# Fitting a Minibinder to an Archaeal Dephospho-CoA Kinase

A phenylalanine on a β-strand marks this site on the GTP-dependent dephospho-CoA kinase of an unclassified Candidatus Bathyarchaeota archaeon. All structures and binding effects described here come from computation, and none has been measured in a laboratory.

Target sequence: MGEPGRPFLRVLTDELRVLLKKPVGRLIRGKPWETSVEVRRILEASRPLKTVAVGDVVSETLLEMGLEADLYITDARSLRVERKEPKLETVVDAVRMVFNPPGHISSEAEEAIRKCLREDHRCWVRVRGEEDLLALVAIAEAPPGSVVLYGQPGEGVVVVHVDDVVKRWAREILGSMPVVQVDG

Starting minibinder, 64 residues: REISVEVALRLIELARAFNDSKDPSLSSAEQLERLDEPADRIESDPSLSDEEAIRRLDAIEEEQ

Co-folded model of the target and the binder:
């Protein structure tokens, strides 16, 4: 277990990679235009305590529809669509940058997500590297009654309604991951 | 190319330092952009050793 203040990386094992290929929540199949309609309906009906968007496609979809998240976990510079969207930095109150190497979860990403979810303002956790595994951190850290949205490549969007059960599951997965630290 | 764990951890330290000790004369966008280009150069240069990559990152921190 890494100590506070020293950076560490959690390592995705092959076993966890297989386990995490399955959607954690409800998969809404379809193209962004199709999934966005259902996502809007879900958010309007459930009125989540916090909404977290993980990934470029999900984040862009919310912005295009005039919807907002409390936390965006993504690298907006890599959004590939030629659409004229407001830059994330103009729709959030704070930006925190983290590096998150592929196949890892960095301690800095965990800290940034945790801080952002404790605050009552909109945040962008700007990720250089891979953000896929950070959905797991968002589920672990978000208060119950929140919604975490993440993309399932080639299939659609996963909607996770955060409750104590899924939070405990996410925490157990994170806690099982090997940790790497740089010796001083 | 993929960066090594050692280089990744140094980048994480640098990002933390920038996030925690922001220059009040720089916007959030300007703070973030300062690390994008150096990270791109390190990622795109397969001949760059870890030691040299870390040296370049140390120099960026000292530019303040």
């Amino acid at each position: 277990m890494g100590e506070p203040g020293r950076p560490f990386l959690r390592v995705l094992t092959d076993e966890l990679r297989v386990l995490l290929k399955k959607p954690v929540g409800r998969l809404i199949r379809g193209k962004p235009w199709e999934t966005s309609v259902e996502v809007r309906r879900i958010l309007e009906a459930s009125r989540p305590l916090k909404t977290v968007a993980v990934g470029d496609v999900v984040s862009e979809t919310l912005l295009e529809m005039g919807l907002e998240a409390d936390l965006y976990i993504t690298d907006a510079r890599s959004l590939r669509v030629e659409r004229k969207e407001p830059k994330l930095e103009t729709v959030v109150d704070a930006v925190r940058m983290v590096f998150n190497p592929p196949g890892h979860i960095s301690s800095e990403a965990e800290e940034a997500i945790r801080k952002c979810l404790r605050e009552d303002h909109r945040c962008w956790v700007r990720v250089r590297g891979e953000e896929d595994l950070l959905a797991l951190v968002a589920i672990a850290e978000a208060p119950p009654g929140s919604v975490v949205l993440y993309g399932q490549p080639g299939e659609g969007v996963v909607v996770v309604h955060v409750d104590d059960v899924v939070k405990r599951w996410a925490r157990e997965i994170l806690g099982s991951m090997p940790v790497v630290q740089v010796d001083g | 190319r993929e960066i090594s764990v050692e280089v990744a951890l140094r980048l994480i330290e640098l990002a933390r330092a920038f996030n925690d000790s922001k220059d009040p004369s720089l916007s959030s966008a300007e703070q973030l952009e300062r690390l994008d280009e150096p990270a791109d150069r390190i990622e795109s240069d397969p001949s760059l050793s870890d030691e040299e990559a870390i040296r370049r990152l140390d120099a960026i921190e000292e530019e303040q």

Each round mutates the parent sequence, meaning the best design so far, and is judged against it.

## The two binder helices

Does L11I improve binding to the target? No, it is predicted to make binding worse. Neither leucine nor isoleucine at this helix 1 position yields a reliably docked binder, so contacts cannot explain the difference. Leu11 stays.

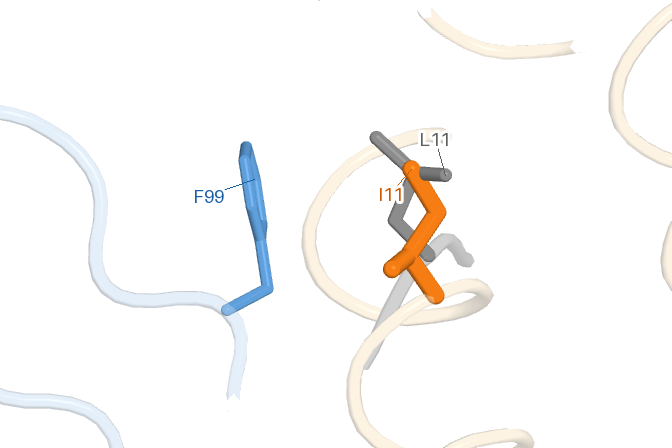
L11I is shown near target Phe99, with the old side chain gray, the new one orange and the target blue. These views use one predicted model apiece and draw its polar contacts as dashes; the text follows the consensus of the predictions, so the two can differ.

Were the binder to carry A15V and A39M, how would it fare against the parent sequence? Likely better, and both carry forward. The binder now adopts a defined pose: Val15 on helix 1 rests against target Met97, Val98 and Glu108, while Met39 on helix 2 lies against target Arg128. The larger apolar side chains may anchor both helices, though this round cannot separate their contributions.

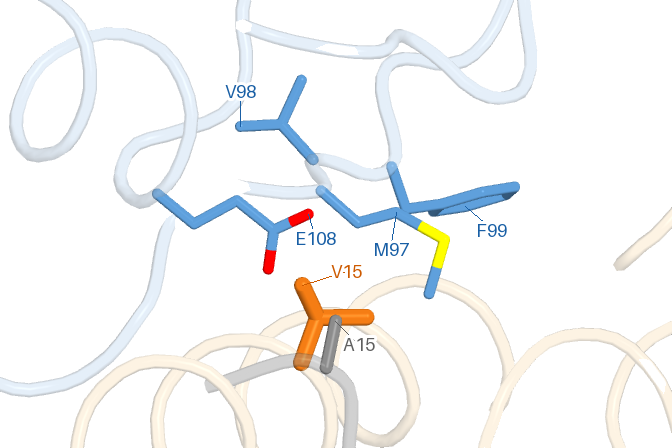
A15V is shown with target Met97, Val98, Phe99 and Glu108.

Does binding get worse or better with I12R? Worse, the prediction says. Binder Ile12, on helix 1, nestles among target Pro7, Leu9, Ser106 and Glu108; with arginine, the pose becomes uncertain. A long, charged side chain probably fits this partly apolar spot poorly, and the mutation is dropped.

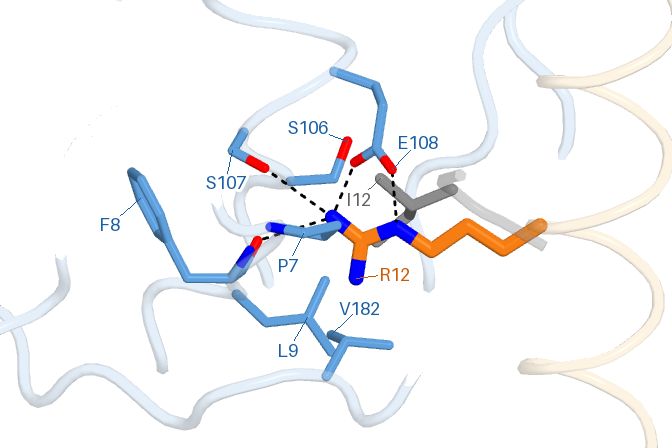
I12R is shown with target Pro7, Leu9, Ser106 and Glu108.

Does R16A improve binding? No, it is predicted to be roughly neutral. Binder Arg16, on helix 1, hydrogen-bonds to the backbone of target Gly5 and forms a salt bridge with Glu111. Alanine instead touches target Glu108 and makes a backbone hydrogen bond to it, which may offset the loss. Arg16 stays.

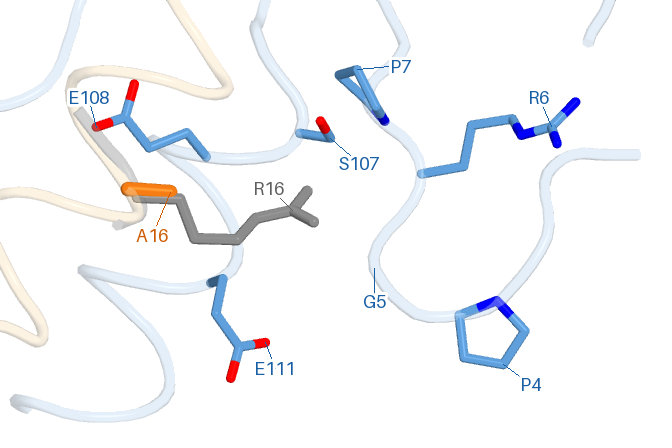
R16A is shown with target Gly5, Glu108 and Glu111.

## The flanks of the site

How would a binder carrying A29L fare? Likely better, so leucine is kept. On helix 2, Ala29 only grazes target Glu89, whereas Leu29 reaches Val95 and Trp124 on the target's strands, plausibly burying more hydrophobic surface.

Elsewhere, binder Pro24 gains a backbone-to-backbone hydrogen bond with target Val95 and contact with Arg96, and binder Leu26 meets target Glu89. Binder Arg16 loses its salt bridge to target Glu111, and binder Asn19 its packing against target Arg96.

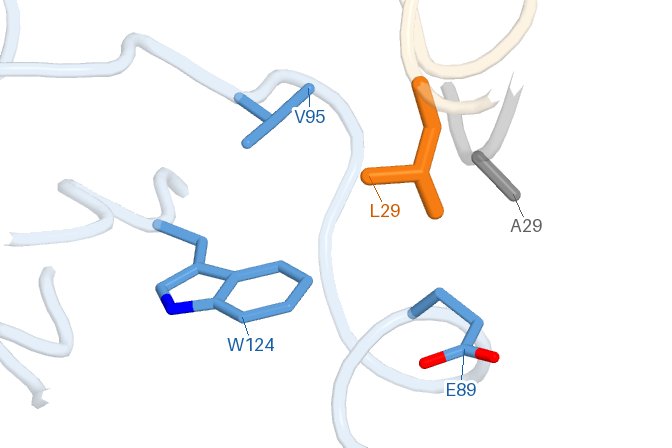
A29L is shown with target Glu89, Val95 and Trp124.

Is binding worse or better with V5I? Most likely neither, by prediction. Either side chain, early in helix 1, leans on target Val180, so the extra carbon finds no new partner. Val5 stays.

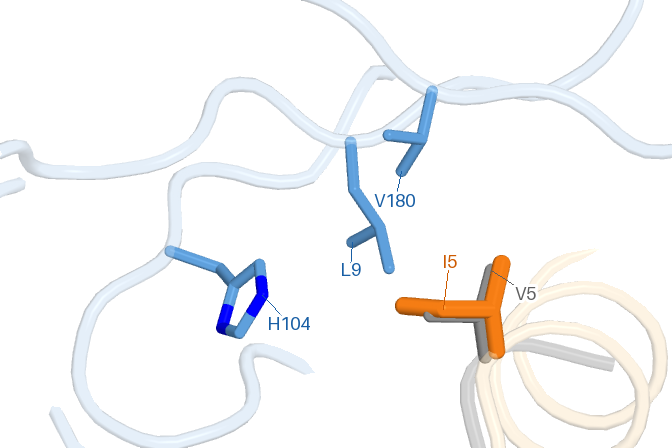
V5I is shown with target Leu9, His104 and Val180.

Does M39A improve binding? No, predicted binding is far worse. Binder Met39 lies against target Arg128, and trimming it to alanine leaves no dependable pose. Methionine's flexible chain may hold helix 2 in place by covering the arginine's hydrocarbon stem. It is retained.

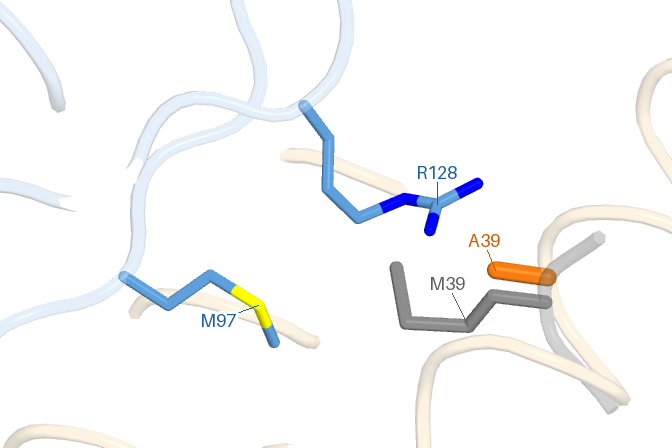
M39A is shown with target Met97 and Arg128.

## The target's strands and N-terminal loop

Were the binder to carry I12V, how would it compare? Likely better than the parent sequence, and valine carries forward. Binder Ile12 touches target Pro7, Leu9, Phe99, Ser106 and Glu108, while Val12 keeps only Pro7 and Ser106. Lost contacts do not explain a gain, but together with the arginine result they suggest a tight space suited to a compact apolar residue.

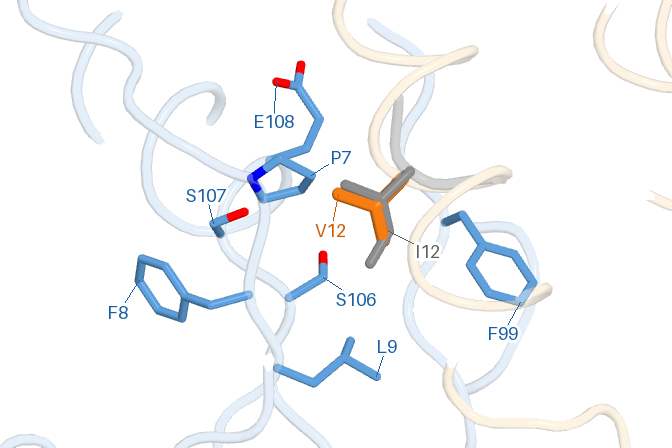
I12V is shown with target Pro7, Leu9, Phe99, Ser106 and Glu108.

Does binding get worse or better with L32I? Better, as modelled, so isoleucine is kept. This helix 2 position holds its contacts with target Val95 and Met97 and adds Arg126, while binder Phe18 also meets target Met97. Since the two side chains are isomers, shape is the likely cause.

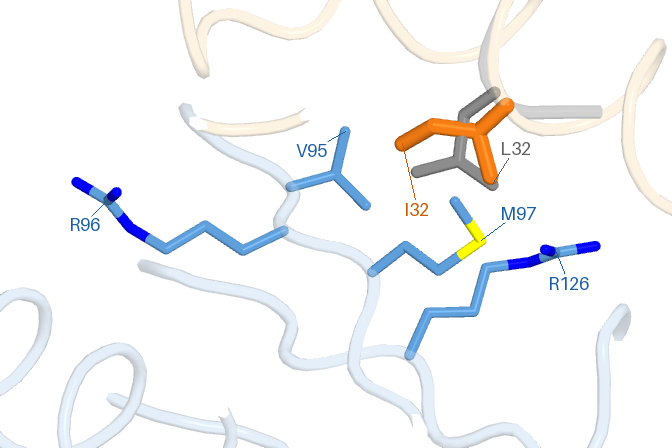
L32I is shown with target Val95, Arg96, Met97 and Arg126.

Does R16L improve binding? No, it is expected to weaken it. Binder Arg16 touches target Gly5 and Glu108 and hydrogen-bonds to the Gly5 backbone; leucine only rests against Pro7 and Glu108. The decline comes even though binder Val12 gains target Phe99, and binder Asp36 and Asp40 engage target Arg80, the latter by a salt bridge. Alanine is tolerated in an earlier parent sequence, so the trouble may be greasy bulk in a polar spot more than the missing bond. Arg16 stays.

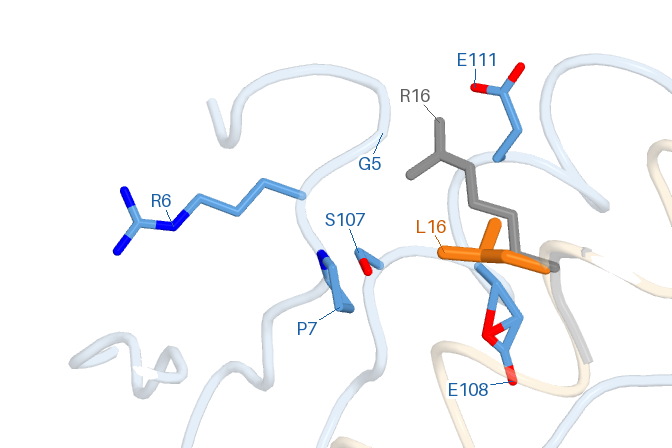
R16L is shown with target Gly5, Pro7, Glu108 and Glu111.

How would the binder fare with L11Y, N19Y and M39E together? Likely far worse, and none is kept. In the parent sequence, Leu11 touches target Phe99, binder Asn19 hydrogen-bonds to target Glu108 and the Met97 backbone, and binder Met39 covers target Arg128. The variant cannot be placed reliably. The tyrosines may crowd the interface, or glutamate may be a poor substitute for methionine's packing, but no single mutation can be blamed.

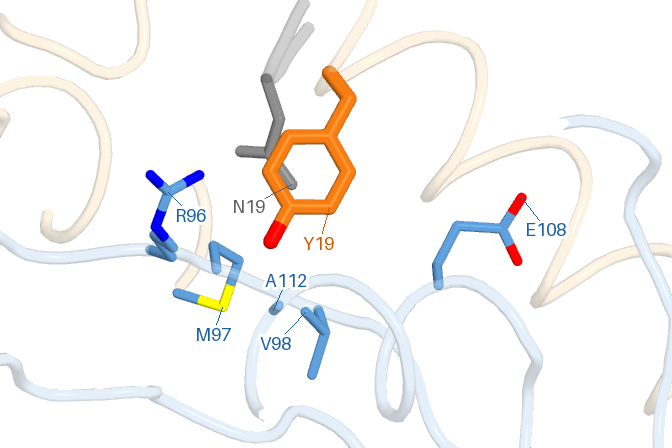
N19Y is shown with target Arg96, Met97, Val98 and Glu108.

Is binding worse or better with A8Q? Neither, the prediction suggests. Ala8 on helix 1 touches target Phe99, and glutamine extends that reach to Leu9 and Pro101. Binder Ile3 loses its own contact with target Phe99, perhaps cancelling the gain. Ala8 stays.

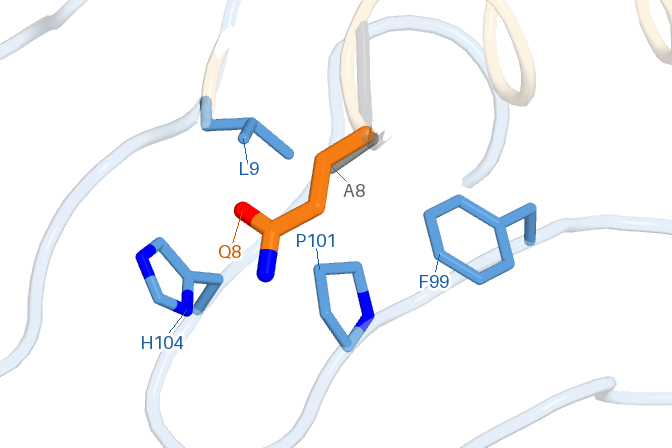
A8Q is shown with target Leu9, Phe99, Pro101 and His104.

## Helix 2 and its neighbours

Does P38K improve binding? Yes, it is predicted to, and lysine carries forward. Neither residue has a lasting contact with the target, so the effect is probably indirect: replacing proline restores a backbone NH and may make helix 2 more regular. Binder Glu33 gains a salt bridge to target Arg126, and binder Val12 and Asp36 meet target Phe99 and Met97, respectively. Binder Phe18 loses its contact with that methionine.

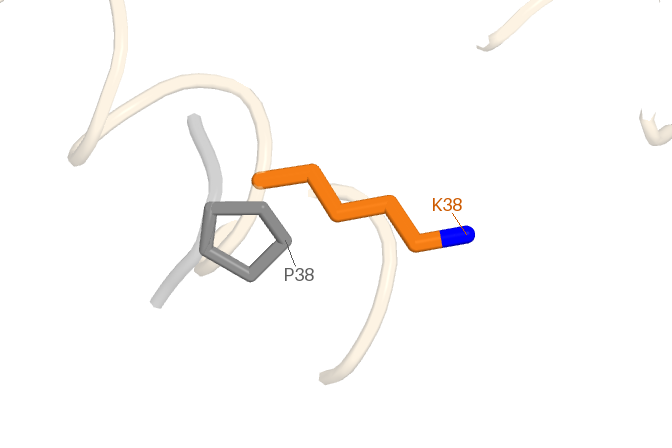
P38K is shown with no target residue close enough to draw.

Were the binder to carry S28V, how would it fare? Likely on par with the parent sequence. Ser28 on helix 2 has no consistent target partner, and valine only brushes target Val95. Binder Asp36 gains a backbone hydrogen bond to target Arg128 while binder Leu26 leaves target Val95, apparently an even trade. The parent sequence is unchanged.

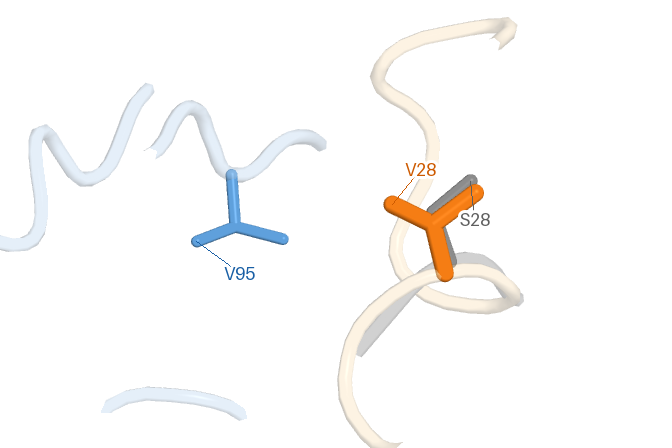
S28V is shown with target Val95.

Does binding get worse or better with L11M, S28V and E33R combined? Better, by prediction, and all three are kept. Binder Met11 touches target Phe99 as leucine does, binder Val28 settles on target Val95 where serine has no partner, and binder Arg33 gives up glutamate's salt bridge to target Arg126 without a replacement.

Binder Val12 trades target Pro7 for Glu108, binder Val15 gains target Phe99, and binder Arg16 regains its salt bridge to target Glu111. Binder Pro24 releases target Val95 and Arg96. S28V alone is neutral, but the source of the combined gain is unresolved.

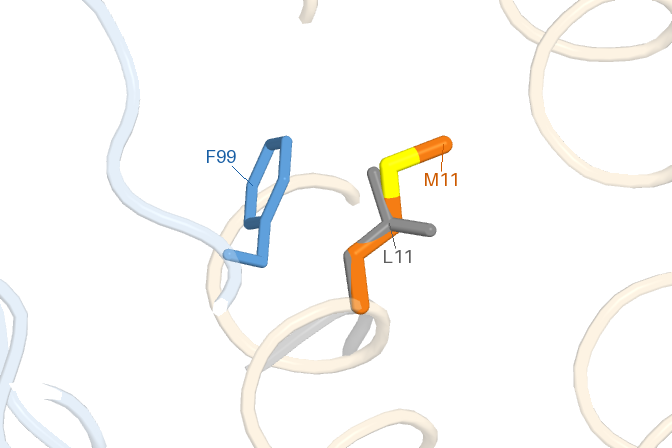
L11M is shown with target Phe99.

## The whole interface

The best design overall has a confidently modelled interface and is predicted to bind far better than the start. It carries L11M, I12V, A15V, S28V, A29L, L32I, E33R, P38K and A39M.

Final sequence: REISVEVALRMVELVRAFNDSKDPSLSVLEQIRRLDEKMDRIESDPSLSDEEAIRRLDAIEEEQ

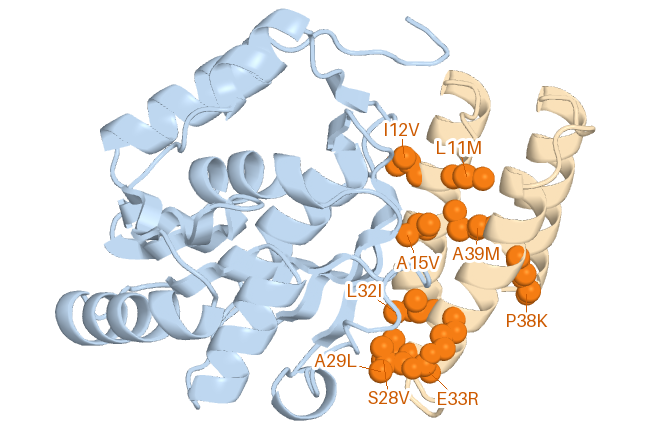
The final complex is shown with the target pale blue, the binder pale orange and side chains that differ from the start as orange spheres.

The predictions favor apolar coverage of the target's strands by both helices. On helix 1, that means Met11 and Val15 over target Phe99 and its neighbours, and a compact Val12 beside target Ser106. On helix 2, it means Leu29 against target Trp124, Ile32 against target Met97 and Arg126, and especially Met39 against target Phe99 and Arg128, with lysine preferred to proline at position 38.

Polar contacts border this core, though their individual value is less certain. Binder Arg16 and Asn19 engage target Glu108 and backbone groups, while binder Asp36, Asp40 and Glu43 form salt bridges with target Arg128. In the binder, the predictions argue against arginine at position 12, leucine at 16, alanine at 39, and tyrosines at 11 and 19 combined with glutamate at 39.